# Substitutions in a minibinder against a hemerythrin domain-containing protein

The target is a hemerythrin domain-containing protein from Oceanospirillales.

Target sequence: MFGFFKRREKQVVADTQPQPMQTQGISYDSGLIDQFHAEHQALLNLFGLIKTSAEKQDFKSVRKNLKKFTSILRGHLLTENVKLYVYLSKELARDSENREIIMTFRREMMQIGKAVNQFVTRYDKEDWTLEMEKNFLGELITIGEVLVHRIEQEESTLYPLYPLYPLYPLYPLYPLYMPEDHYKI

Starting binder sequence: MTAEEEARALLEEAREAFRDDPEEYRRILRLFDIAAKSAPIVMRAFVKVLKRAIEEQRRRRAAQ

Predicted structure:
């Protein structure tokens, strides 16, 4: 008994294959982790600049650089979600330990995104009240601590998992294409 | 045996299994170095992936 025998559980004929354009979004990208490291460095540099400007009460520079920081952060989080997490979730689904780590990182990323959106919405104004100017630095430090901790965990745990997947053998899809006459007589 | 000790043993097997693909073996060595500098789960994942890569490479060569 061969055809059904040794078929992977994911070889049911009714399974829907990804659309070609969606499949392009989950391909291995050999430059992706280097891109993320560079984006992390840019975000950390901008955070330092924003913090220094806020300490000098240069809120014109703060607002200008905060828009740039937010744009980079949102693009970075989007790319992680559509390239990194989709790829890792698909390729690591067979290992419950790795899947749990990936799901935890993805959930925490969504919480960071919500917190950043709330912070940016509060401060995305042409003019700030004195209350806003007084509170900004403390709120910035809180957001930054979470982001820095996240960056450190991603670089030590999540990002090193990504390049392992070109080594993972692709099982033949022949159970998906197996004819009706399998090895019985 | 630790995951790192197991990986080092697998690297010896990989050297033989990938003797006709030195670029892939060099990439395997680079991935080991990354895993050794990373959180412990990364080395455990590397061991799992490397075992499968060696098995597939041996199967591919035997079919030639």
């Amino acid at each position: 008994m061969f055809g059904f025998f040794k078929r992977r559980e994911k070889q049911v004929v009714a399974d829907t294959q990804p659309q070609p354009m969606q499949t392009q979004g989950i391909s291995y990208d050999s430059g992706l982790i280097d891109q993320f490291h560079a984006e992390h460095q840019a975000l950390l540099n901008l955070f330092g600049l924003i913090k220094t400007s806020a300490e000098k009460q240069d809120f014109k520079s703060v607002r200008k650089n905060l828009k740039k920081f937010t744009s980079i952060l949102r693009g970075h989080l989007l790319t992680e979600n559509v390239k990194l997490y989709v790829y890792l979730s698909k390729e690591l689904a067979r290992d419950s330990e790795n899947r749990e780590i990936i799901m935890t990182f993805r959930r925490e990323m969504m919480q960071i995104g919500k917190a950043v959106n709330q912070f940016v919405t509060r401060y995305d104004k042409e003019d700030w009240t004195l209350e806003m100017e007084k509170n900004f630095l403390g709120e910035l430090i809180t957001i930054g601590e979470v982001l820095v901790h996240r960056i450190e965990q991603e670089e030590s745990t999540l990002y090193p998992l990504y390049p392992l997947y070109p080594l993972y053998p692709l099982y033949p899809l022949y159970p998906l294409y197996m004819p009706e006459d399998h090895y019985k007589i | 045996m630790t995951a790192e000790e197991e990986a080092r043993a697998l690297l010896e097997e990989a050297r033989e299994a990938f003797r006709d693909d030195p670029e892939e073996y060099r990439r395997i060595l680079r991935l080991f170095d990354i895993a050794a500098k990373s959180a412990p789960i990364v080395m455990r994942a590397f061991v799992k992936v490397l075992k499968r890569a060696i098995e597939e490479q041996r199967r591919r060569r035997a079919a030639q």

None of these binders has been made or assayed, and every structure and binding effect is a computed prediction.

Round 1. On this prediction, Glu24Phe, Ala39Asp and Phe46Ile together would make binding much weaker. In the starting design, Glu24 grazes the target's Leu167, Phe46 rests on its Leu164, and the loop residue Ala39 lies against its Thr157 while forming a backbone-to-backbone hydrogen bond with its Ser156. The variant cannot be placed reliably, so the loss cannot be traced to one substitution. The starting design remains the current lead.

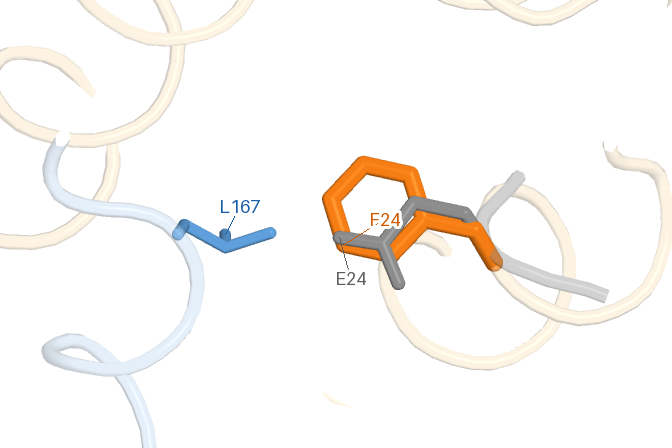
Glu24Phe overlaid on the earlier pose near target Leu167, with the old side chain gray, the new one orange and target residues blue. Dashes in these pictures mark polar contacts in a single prediction; the description keeps to bonds found in a majority of the models.

Round 2. After Ser38Trp, Ala39Phe and Val42Ala, the modelled interface is plausibly far less stable. In the lead, Ser38 meets the target's Pro160, and Val42, on binder helix 3, nestles against target Thr157, Pro160 and Leu161. No dependable pose emerges for the variant. Two aromatic rings may crowd the loop while alanine leaves a gap nearby, but these effects cannot be separated.

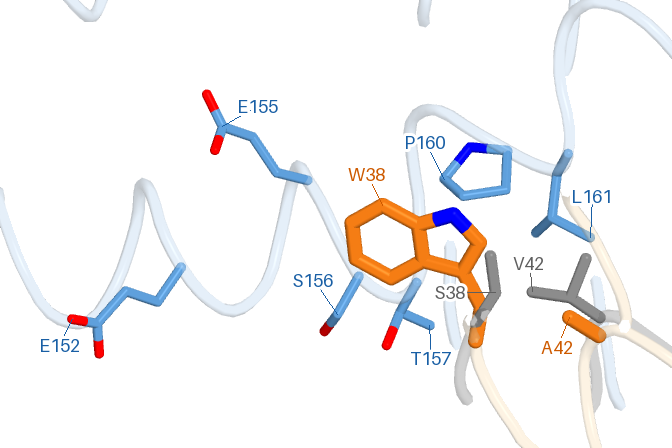
Val42Ala and Ser38Trp overlaid on the earlier pose, near target Ser156, Thr157, Pro160 and Leu161.

Round 3. Next to the current lead, the Val42Leu variant is predicted to bind far worse. This change alone leaves the binding mode uncertain. Leucine is also hydrophobic, but is longer and branches farther from the backbone, suggesting that the space beside target Thr157, Pro160 and Leu161 selects for shape. Val42 stays.

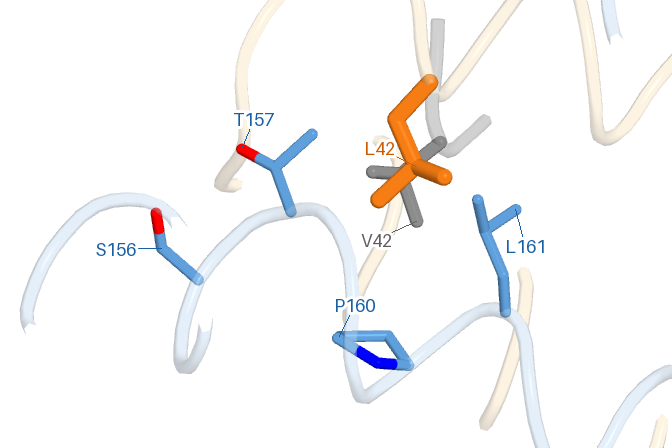
Val42Leu beside target Ser156, Thr157, Pro160 and Leu161.

Round 4. With Glu24Asp, Ser38Glu and Ala53Val, the computed grip on the target loosens greatly. Again there is no trustworthy pose to inspect. Glutamate could bring an unwelcome charge to the target's Pro160, and valine could be too bulky where Ala53 meets its Leu167, but neither possibility is isolated. The lead is unchanged.

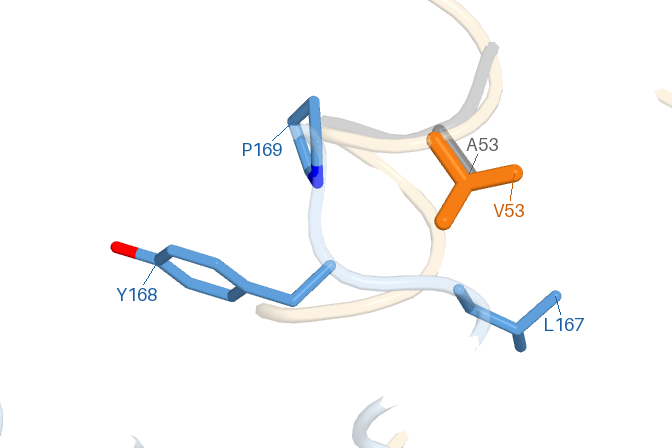
Ala53Val overlaid on the earlier pose, near target Leu167, Tyr168 and Pro169.

Round 5. Arg27Asn, Ala39Met and Glu56Met would, on this prediction, weaken binding. On binder helix 2, Arg27 lies against the target's Leu167, whereas the shorter asparagine finds no lasting partner. Met39 touches target Ser156 and Thr157 but lacks the backbone hydrogen bond. Position 56 makes no persistent contact in either form. Either lost interaction could contribute, and the set is dropped.

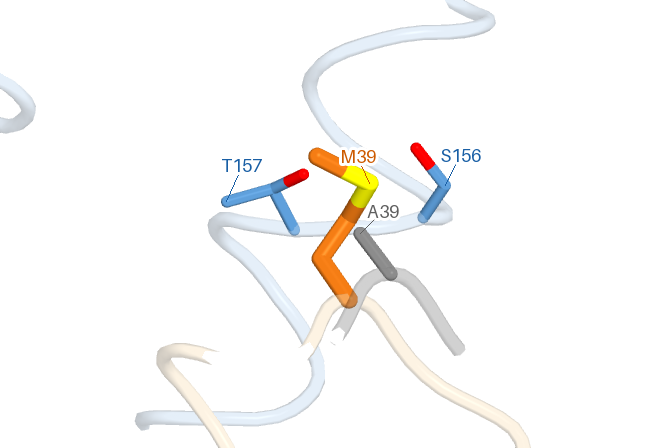
Ala39Met beside target Ser156 and Thr157.

Round 6. The predicted interface after Arg27Tyr is plausibly more stable. The binder repositions, and arginine's contact with target Leu167 gives way to a hydrogen bond from tyrosine to the backbone of target Pro163. A rigid ring tipped with a hydroxyl probably suits this proline-rich helical stretch, where the surface is nonpolar but backbone carbonyls can be left available. This variant becomes the current lead.

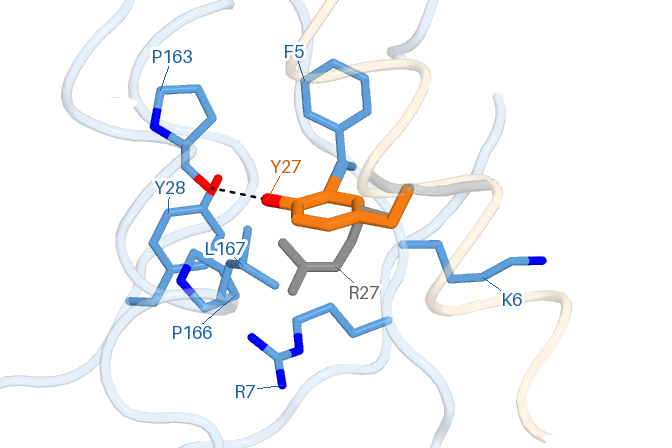
Arg27Tyr, with the old binder overlaid on the new pose, near target Pro163, Pro166 and Leu167.

Round 7. Compared with the current lead, the Tyr27Lys variant is expected to bind worse. The pose moves, the hydrogen bond to target Pro163 disappears, and lysine only brushes target Ile185. Since both lysine and arginine trail tyrosine, the site appears to prefer the phenolic ring to a flexible, positive chain. Tyr27 is retained.

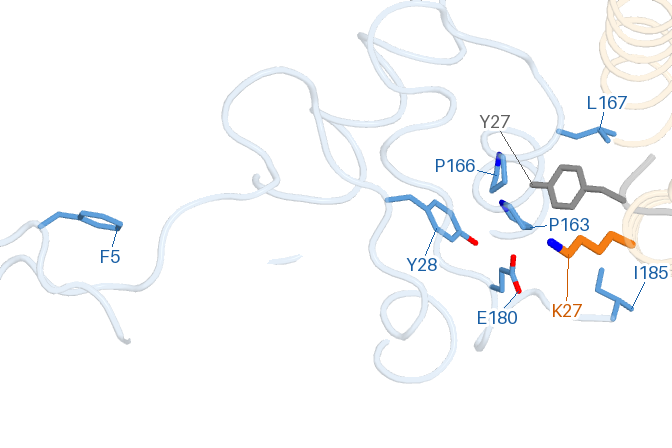
Tyr27Lys with target Pro163, Pro166, Leu167 and Ile185.

Round 8. The modelled grip of the variant carrying Arg30Ile, Ala39Ser and Ile41Phe loosens greatly. Ile41, on helix 3, contacts target Glu97 and Ile101; in an altered pose, phenylalanine keeps Ile101 but trades Glu97 for Thr157 and Leu161. Ser39 loses both the backbone bond to target Ser156 and the contact with Thr157, while position 30 stays disengaged. The larger ring may displace the loop, although the serine could also be responsible. None is kept.

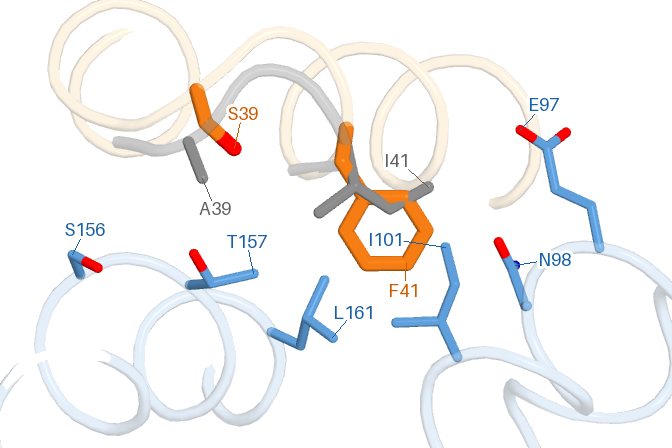
Ile41Phe and Ala39Ser near target Glu97, Ile101, Ser156, Thr157 and Leu161.

Round 9. By this prediction, Arg30Leu alone would make binding weaker. Neither side chain at this helix 2 position holds a consistent contact with the target, though the pose changes. The contacts do not explain the result, and Arg30 stays.

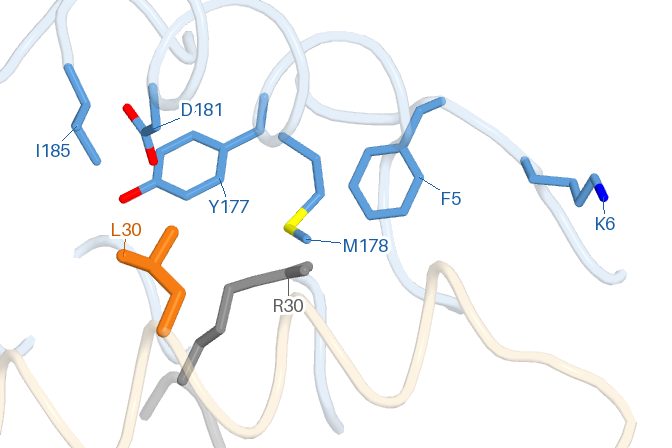
Arg30Leu with target Phe5, Lys6, Tyr177, Met178, Asp181 and Ile185.

Round 10. Following Glu24Gln, Ile34Thr and Ala45Thr, the computed interface is plausibly more stable. Ala45, on helix 3, only skims target Asn98, Leu161 and Leu164. In the adjusted pose, threonine hydrogen-bonds to the asparagine and settles against both leucines, its hydroxyl and methyl matching a partly polar, partly hydrophobic site. Meanwhile, Gln24 gives up the salt bridge that Glu24 makes to target Arg7 in the lead, just grazing Pro166 and Leu167, and Thr34 touches target Pro160 more lightly than isoleucine does. Thr45 is a reasonable explanation, but it is not tried alone. All three pass into the new lead.

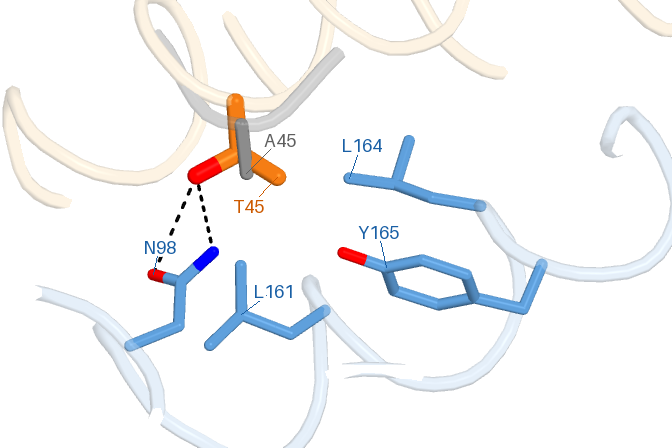
Ala45Thr among target Asn98, Leu161, Leu164 and Tyr165.

Round 11. Beside the current lead, the variant with Tyr27Thr, Ala39Met and Arg44Lys is predicted to bind far worse. Thr27 loses both the bond to target Pro163 and the contact that tyrosine now makes with Pro166. Lys44, though still positive, does not preserve arginine's salt bridge to target Glu97, and binder Ile41 also leaves that glutamate as the pose changes. Met39 keeps its backbone bond this time but leans on target Ser156 instead of Thr157. Losses on both helices probably add up, and the lead stands.

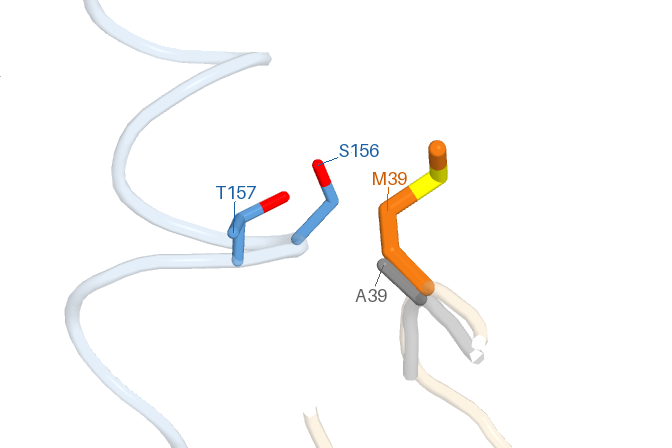
Ala39Met beside target Ser156 and Thr157.

Round 12. With Gln24Phe, Ser38Ala and Glu56Val, the predicted grip neither tightens nor loosens appreciably. Phe24 gains packing against target Pro18 and Leu167, and Ala38 preserves the contact with target Pro160. Val56 forfeits the hydrogen bond that Glu56 makes to target Tyr171 in the lead. Gain and loss may cancel, or each may matter little. The substitutions are not adopted.

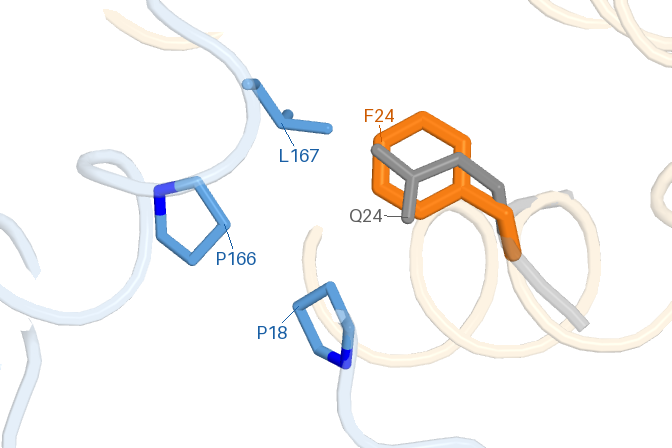
Gln24Phe, with the old binder overlaid on the new pose, near target Pro18, Pro166 and Leu167.

Round 13. Ile28Tyr, Ser38Thr and Lys48Arg would, as modelled, make binding much weaker. Arg48 keeps lysine's salt bridge to target Asp95 and adds one to Glu97, and Thr38 still meets target Pro160. However, Tyr28 scarcely reaches target Leu167, against which isoleucine packs. In the displaced pose, binder Tyr27, Leu31 and Val42 also lose target Pro166, Leu167 and Thr157, respectively. The added charge pair apparently cannot repay the lost packing, and the set is discarded.

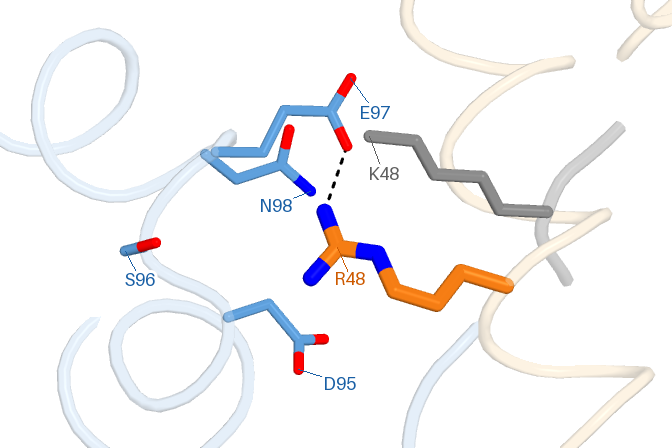
Lys48Arg near target Asp95, Ser96, Glu97 and Asn98.

Round 14. The modelled interface after Gln24Tyr, Leu31Phe and Ser38Met is plausibly less stable. Tyr24 rests on target Leu167 and hydrogen-bonds to its backbone, while Met38 reaches target Ser156 as well as Pro160. Phe31, on helix 2, keeps target Pro163 and Leu164 but loses Leu167. As the binder resettles, its Phe46 gains that leucine and its Ala53 loses it. The larger side chains may disturb a close fit, though none can be singled out. The lead is retained.

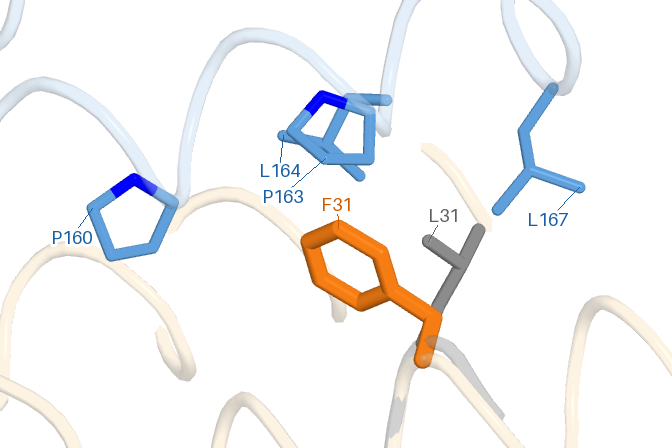
Leu31Phe, with the old binder overlaid on the new pose, near target Pro160, Pro163, Leu164 and Leu167.

Round 15. Next to the current lead, the Arg52Lys variant is expected to bind about equally well. Both side chains lie against target Tyr168 from helix 3. Lysine avoids arginine's close approach to the like-charged target Arg94, but without evident benefit, suggesting that this repulsion is minor or offset. Arg52 stays.

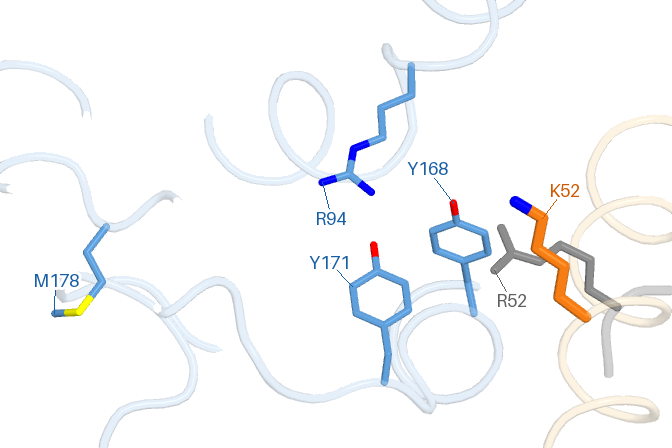
Arg52Lys with target Arg94, Tyr168, Tyr171 and Met178.

The best design overall is that of round 10, carrying Glu24Gln, Arg27Tyr, Ile34Thr and Ala45Thr. It is predicted to bind far better than the starting design, with a confidently modelled interface.

Final binder sequence: MTAEEEARALLEEAREAFRDDPEQYRYILRLFDTAAKSAPIVMRTFVKVLKRAIEEQRRRRAAQ

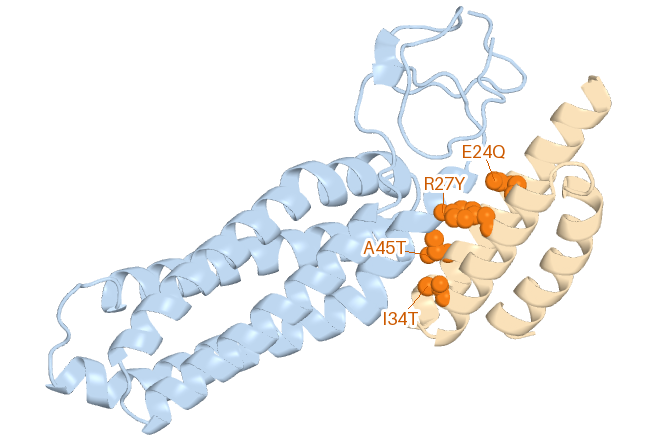
The final complex, with the target pale blue, the binder pale orange and side chains that differ from the start as orange spheres.

The predictions favor a binder that fits closely along the target's proline- and leucine-rich stretch from Pro160 to Tyr168. Binder Ile28, Leu31, Val49 and Ala53 supply aliphatic packing around target Leu167, and tyrosine at binder position 27 covers Pro166 while bonding to the Pro163 backbone. Near target Ser156, Thr157 and Pro160, the favored binder residues are compact: serine or perhaps alanine at 38, alanine at 39 with its backbone hydrogen bond, and valine at 42. Binder Thr45 serves both target Asn98 and the neighboring leucines, and Ile41 meets target Ile101. Positive side chains at binder positions 44 and 48 pair with target Glu97 and Asp95, while position 52 accepts arginine or lysine.

The clearest substitutions to avoid, each predicted to weaken binding on its own, are leucine at binder positions 42 and 30 and lysine at 27. Aromatic replacements at 28, 31, 39 and 41 are also suspect, although they appear only in combinations. In these models, extra contacts are no guarantee of improvement when the existing packing or the loop's backbone bond is lost.